# Designing a minibinder against a Blastococcus STAS domain

The site on this STAS domain-containing protein from Blastococcus posed a problem of mixed chemistry. Helical leucines and a methionine lay beside arginines, while nearby loops carried acidic side chains. A binder had to cover nonpolar surface without burying unpaired charges.

Target sequence: MPGADATALSVEVRRDGDRPVVAASGELDVLGRELLDAVLSHVRETHSGVVAVDLSGVSFVDSHGLAPALGADVVLVAASPPVCRLLRLMGLPVPAMR

Starting 87-residue minibinder: PPRRVRVTLADGTEIVVDLDDARPIEVDGEPAGEVPVEVNGRPFLFLYMYNPDDPDPAKDLETVLYNPDGSLDLDDEETVTGRVRPV

Folding the sequences together gives this model.
Amino acid sequence: MPGADATALSVEVRRDGDRPVVAASGELDVLGRELLDAVLSHVRETHSGVVAVDLSGVSFVDSHGLAPALGADVVLVAASPPVCRLLRLMGLPVPAMR
Amino acid sequence: PPRRVRVTLADGTEIVVDLDDARPIEVDGEPAGEVPVEVNGRPFLFLYMYNPDDPDPAKDLETVLYNPDGSLDLDDEETVTGRVRPV
Repeated sequence: MPGADATALSVEVRRDGDRPVVAASGELDVLGRELLDAVLSHVRETHSGVVAVDLSGVSFVDSHGLAPALGADVVLVAASPPVCRLLRLMGLPVPAMR
Repeated sequence: PPRRVRVTLADGTEIVVDLDDARPIEVDGEPAGEVPVEVNGRPFLFLYMYNPDDPDPAKDLETVLYNPDGSLDLDDEETVTGRVRPV
């Protein structure tokens, strides 16, 4: 049996200029949300501005997993097709292309 | 045969939704489905879209629960849908 059930969320922090970007890939579900919340909380401890979130690598998402990316101090800068569909279902703006 | 999915809400509650009961709707011009459901005796509207590239769309749904008045509470654990699985 391959390890970590290929469903696990991976979260990376990178910089775009002075702005941190929290990039997630994989499945953004109950477990993924816990990780994304933790990373965003950690980044917010050292950054006073808006934190960018990049969900372009997300292959599965539900409304529970998406909630951290909808926070007031977060800007969603990219989204995969499943994230875009969920945003539309929820009546929320889909991130603009660059 | 009916297409049924098991939906786990953020508070751990599970409901079963029969997608064969869905009313077809459009959201931003995209096809979607709407199913009246109850959670702990309270009525909601279960809305869903599927990933068109998924060979088994019942396994990969984007979902949300709306109150009957059309409002949406993202932080109320009873109304935040999580994982969806085929039954």

The structures and binding changes reflect computed predictions for each variant, not measurements. Each step mutated the parent sequence, meaning the best design up to that point. Residues belong to the binder unless identified as the target's.

## 1. Y48V, D60V and T81R

Relative to the parent sequence, Y48V, D60V and T81R seemed to strongly disfavor predicted complex formation. The original residues had only grazed the target: Y48 at L89, D60 at S59, and T81 at D62 and S63. No reliable pose emerged, and such light contacts did not explain the loss.

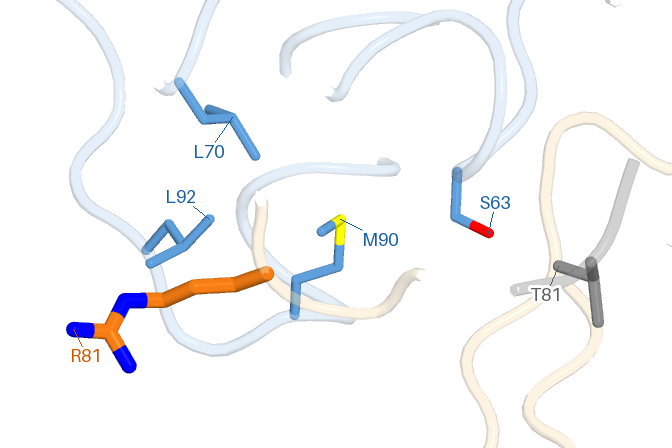
T81R overlaid on the earlier pose near target S63, L70, M90 and L92 (old side chain gray, new orange, target blue). Dashes in these pictures mark polar contacts in a single prediction; the text counts only contacts that most of the models share.

## 2. M49Y, E62Q and R83I

M49Y, E62Q and R83I greatly weakened the predicted association, leaving no dependable pose. Strand residue M49 had rested against target R85 and L89, while E62 had formed a salt bridge with target R85, and R83 with target E27 and D29. Removing these charge pairs was a plausible cause.

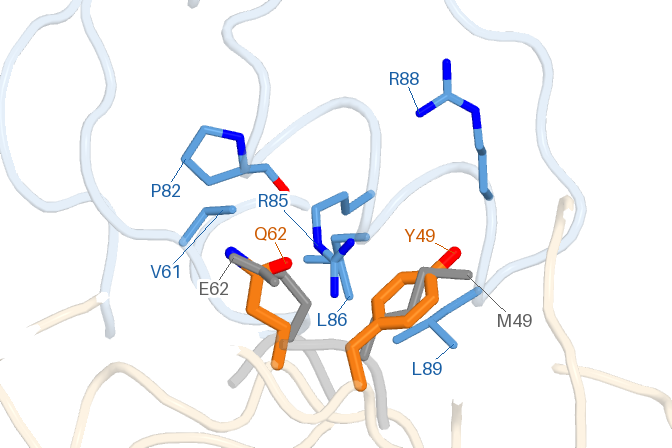
E62Q and M49Y near target P82, R85, L86 and L89.

## 3. D28Y and M49F

The D28Y/M49F variant was predicted to bind far more weakly than the parent sequence. Loop residue D28 had brushed target R88, and M49 had covered target R85 and L89. The added aromatic rings may have crowded this helix, but the pose was too uncertain to tell.

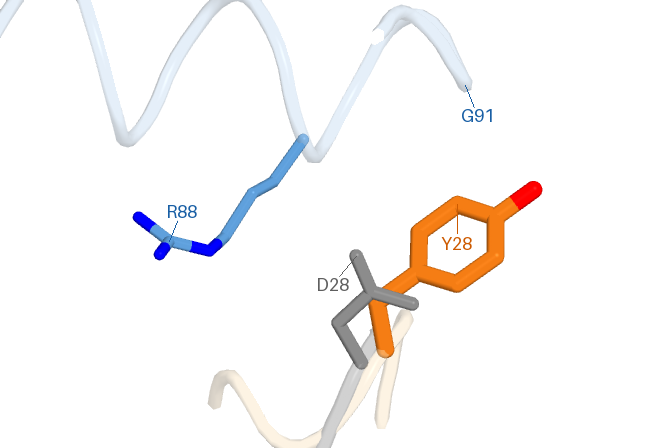
D28Y overlaid on the earlier pose beside target R88 and G91.

## 4. V80S and T81S

In silico, the V80S/T81S variant's affinity was on par with the parent sequence. In this loop, V80 had leaned on target H64. S80 kept that contact and hydrogen-bonded to the target's S63 and H64 backbone, while S81 also bonded to target S63. These bonds perhaps only repaid the cost of displacing water, and neither mutation was kept.

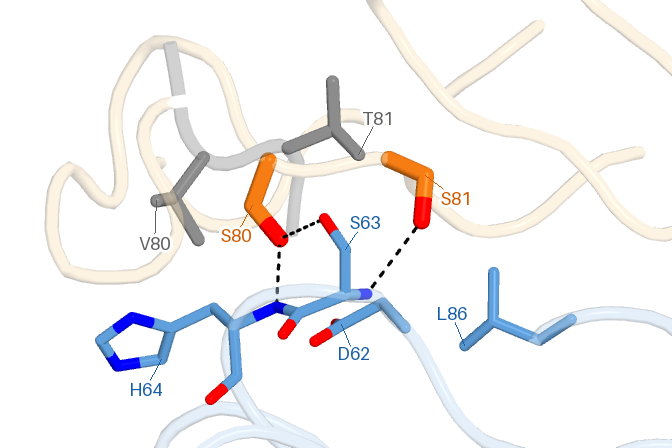
V80S and T81S beside target D62, S63 and H64.

## 5. A32R and Y66N

A32R and Y66N appeared to strongly disfavor the modelled complex, which could not be placed reliably. A32 had just reached target L89, and strand residue Y66 had hydrogen-bonded to that leucine's backbone. Asparagine may have been too short for this bond, or the new arginine repelled by target R88.

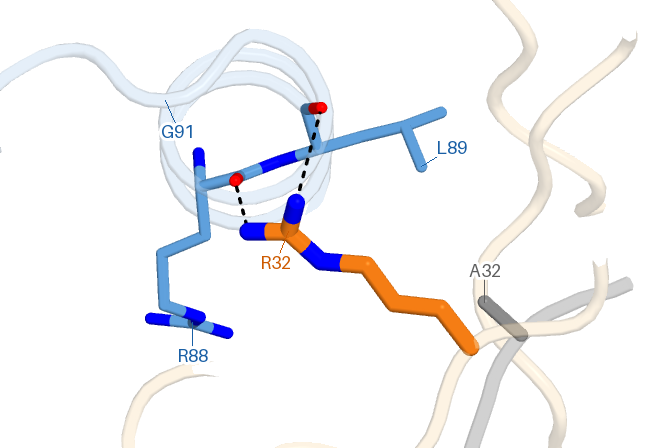
A32R near target R88, L89 and G91.

## 6. E62Q and Y66H

E62Q and Y66H did not appreciably alter the predicted association, and the parent sequence stayed. Q62 gave up the salt bridge to target R85 but bonded to the backbone of target V61. H66 preserved the bond to target L89, suggesting that another ring bearing a donor could replace tyrosine.

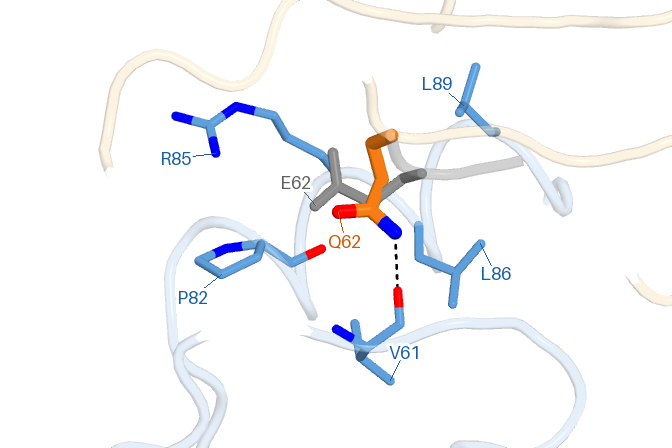
E62Q near target V61, P82, R85 and L86.

## 7. M49L and L72D

The M49L/L72D variant was a much weaker predicted binder, with no credible pose. M49L was a conservative exchange facing target R85 and L89, whereas L72D put a carboxylate where a loop leucine had covered target M90. That charge was the likelier culprit, though it was not tested alone.

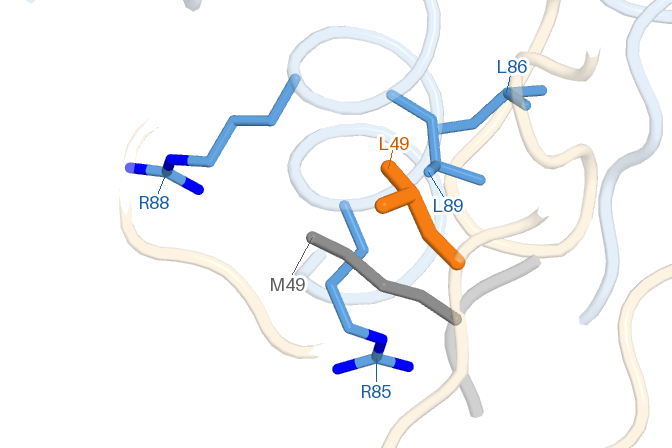
M49L overlaid on the earlier pose near target R85, R88 and L89.

## 8. D54E and E62Q

With D54E and E62Q, computed affinity improved, and the variant became the parent sequence. Position 54 made no lasting target contact in either form. Q62 still lay against target P82, R85 and L86, with a hydrogen bond to R85 replacing the salt bridge. A neutral amide may have suited this partly nonpolar patch, but E62Q had brought no gain alongside Y66H, so the credit remained shared.

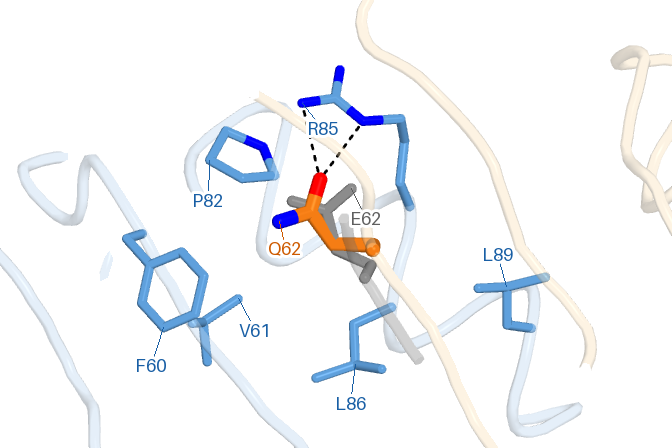
E62Q among target V61, P82, R85 and L86.

## 9. M49E, V64Q and Y66E

M49E, V64Q and Y66E seemed to sharply disfavor predicted complex formation, and no trustworthy pose remained. All the original strand residues had met target L89. Surrounding a leucine with polar groups probably sacrificed hydrophobic packing, and a charged glutamate could not donate the hydrogen bond that Y66 had.

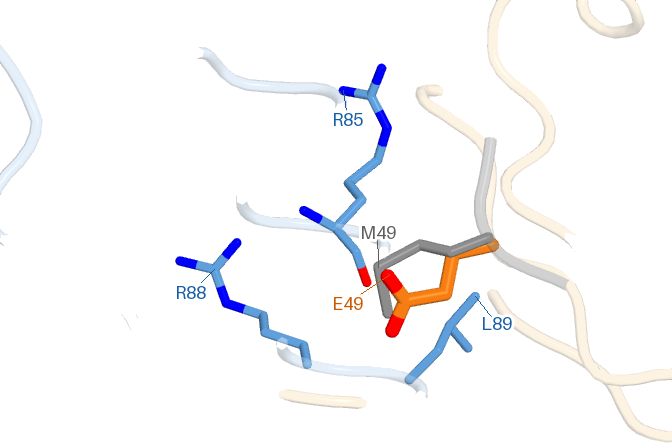
M49E overlaid on the earlier pose near target R85, R88 and L89.

## 10. M49F and R83K

M49F and R83K greatly weakened the modelled association. F49 spread onto target R88 in addition to R85 and L89, while V27 lost target R88 and Q62 shifted away from target P82. K83 paired with target E27 but no longer with D29. Lysine apparently could not span the acids as arginine's broad guanidinium group had, although phenylalanine may also have contributed.

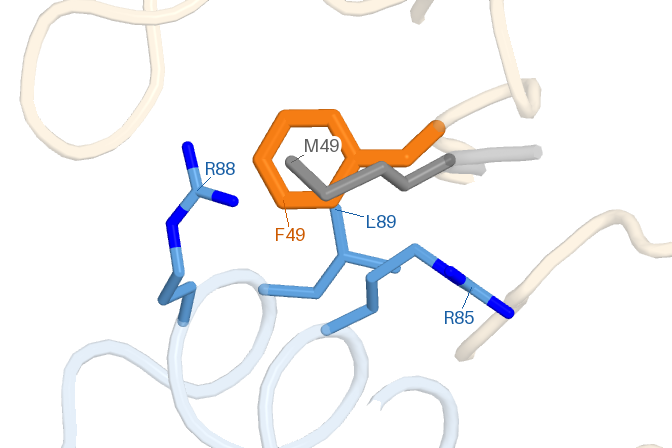
M49F against target R85, R88 and L89.

## 11. Y48I, Q62V and R83T

The Y48I/Q62V/R83T variant was expected to bind far more weakly, and its pose was unresolved. Y48 had been peripheral to target L89. Valine at 62 could not reproduce the hydrogen bond to target R85, nor threonine at 83 the salt bridges to target E27 and D29, so either loss might have mattered.

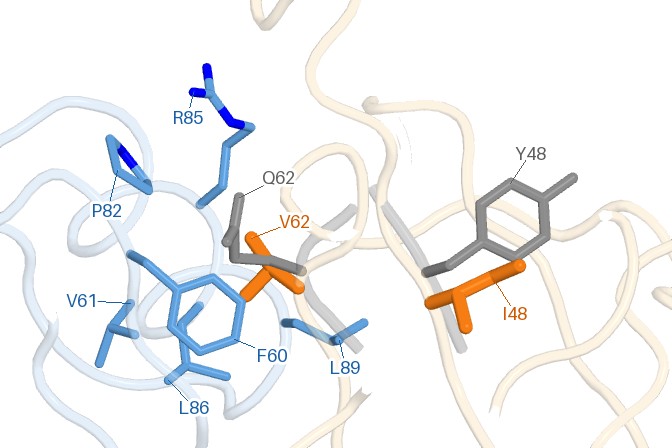
Q62V and Y48I near target P82, R85, L86 and L89.

## 12. Y48F and L74I

In silico, the affinity of Y48F/L74I matched that of the parent sequence, which was retained. F48 skimmed target L89 as tyrosine had, suggesting that the hydroxyl was dispensable. In the loop, I74 maintained nonpolar contact with target M90 and also reached target A67, without evident benefit.

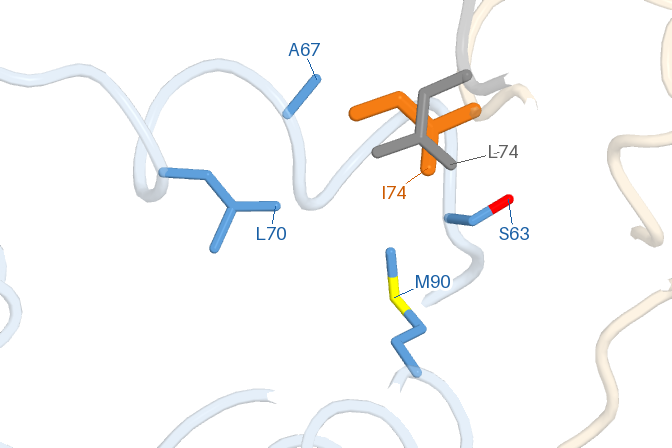
L74I near target A67, L70 and M90.

## 13. F46L and L47H

F46L and L47H appeared to favor the computed complex and were carried forward. Strand position 46 stayed clear of the target, but H47 settled against target L89, which leucine had scarcely reached. Target R85 changed partners, releasing D60 and Q62 and engaging N51 and P52. Better coverage of target L89 may have helped, though neither mutation was isolated.

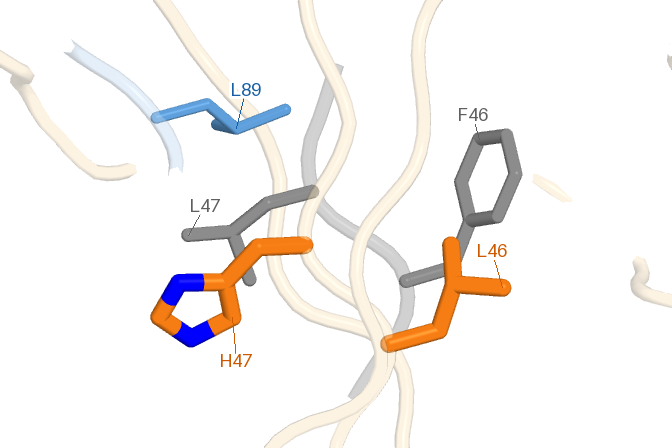
L47H and F46L with target L89.

## 14. K59P and R83T

K59P and R83T severely weakened the predicted association. K59 and R83 had both lain against target F60 and paired with target E27, and R83 also with target D29. P59 lost steady contact, and T83 merely brushed target F60. The target's acidic loop was thus deprived of its counter-charges, a likely reason for the loss.

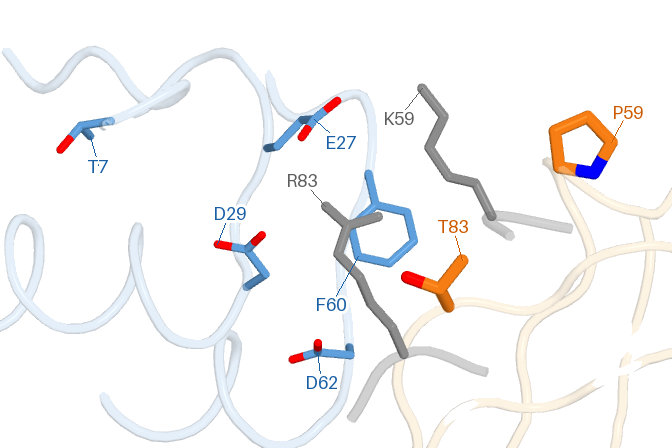
R83T and K59P near target E27, D29 and F60.

## 15. T8N and L9N

The T8N/L9N variant was a weaker predicted binder than the parent sequence. These first-strand residues had only skirted target H64, and the asparagines made no persistent contact. Elsewhere, H47 left target L89, and T63 and T81 lost backbone bonds to target S63, hinting at an indirect effect through the binder's fold.

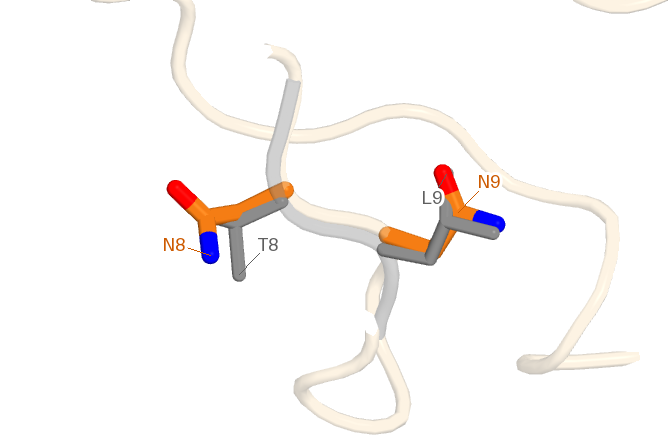
T8N and L9N, with the old binder overlaid on the new pose and no target residue close enough to draw.

## 16. A10R, V27N and M49I

With A10R, V27N and M49I, computed affinity improved, giving a new parent sequence. Both loop positions loosened their contacts, R10 with target H64 and N27 with target R88 and L89. I49 kept methionine's packing against target R85 and L89. Meanwhile, V64 and T81 gained contacts with target S63, and L74 moved from target M90 to L92. Isoleucine's preference for strands may have helped reseat the binder, but no single mutation could be credited.

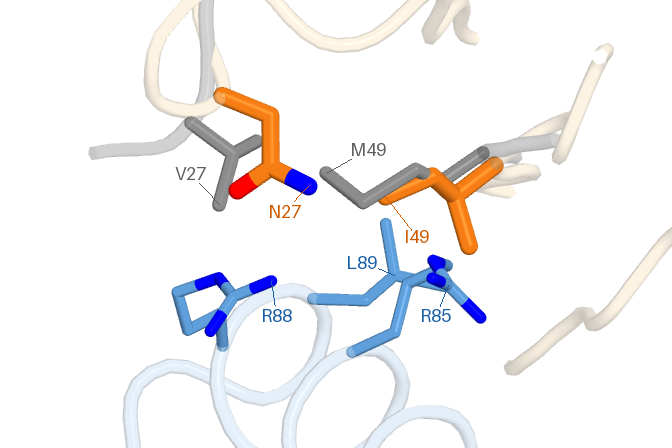
M49I and V27N beside target R85, R88 and L89.

## 17. N27R and R83W

N27R and R83W seemed to strongly disfavor the modelled complex. R27 gained packing against target L89, and W83 still touched target F60. However, the salt bridges to target E27 and D29 disappeared, and R10 approached the like charge of target R33. Packing apparently could not replace charge pairing at position 83.

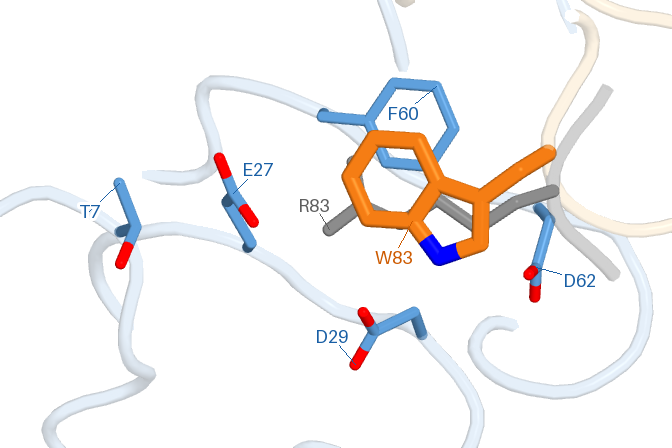
R83W near target E27, D29, F60 and D62.

## 18. R10V, E30D and G82D

R10V, E30D and G82D weakened the predicted association and were discarded. V10 gained contact with target V30 and H64, and D30 preserved the salt bridges to target R85 and R88. D82, however, introduced a carboxylate close to target D29 and D62, where glycine had carried no charge. Repulsion probably outweighed the added packing.

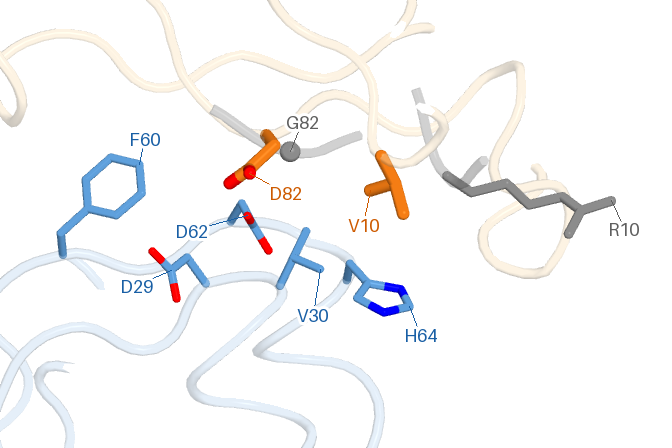
G82D and R10V near target D29, V30, D62 and H64.

## The final design and the preferences of the site

The best design came from step 16 and carried A10R, V27N, F46L, L47H, M49I, D54E and E62Q. Its interface was modelled with confidence, and its predicted binding was far stronger than that of the starting design.

Final sequence: PPRRVRVTLRDGTEIVVDLDDARPIENDGEPAGEVPVEVNGRPFLLHYIYNPDEPDPAKDLQTVLYNPDGSLDLDDEETVTGRVRPV

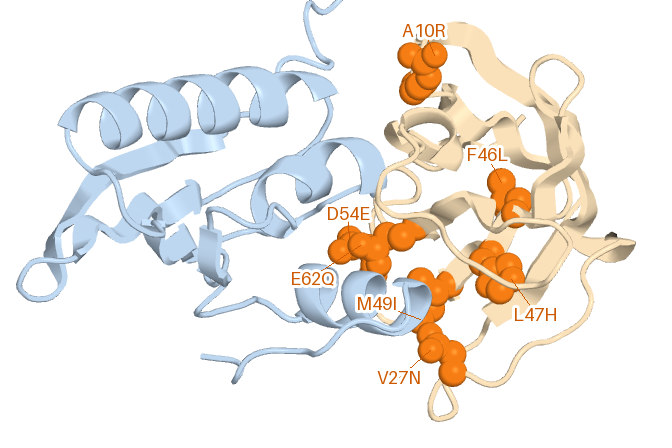
The final complex, with the target pale blue, the binder pale orange and side chains differing from the start as orange spheres.

The predictions favored close packing around target L89, M90 and L92, supplied by H47, I49, V64, L72 and L74. Position 49 did best as isoleucine, while position 66 appeared to need a donor, tyrosine or histidine, for the target's L89 backbone. Neutral Q62 bonded to the target backbone at V61 and P82, and T63 and T81 secured target S63.

Around this center, the predictions favored complementary charges: R83 and K59 facing the target's acidic loop at E27 and D29, D28 and E30 facing the target helix bearing R85 and R88, and E77 facing target R33. Every variant that replaced R83 fared far worse, even with lysine. Although mutations were always tested in combination, the pattern argued for keeping that arginine and for avoiding aromatic residues at 49, carboxylates against target L89 or M90, and added negative charge near target D29 and D62.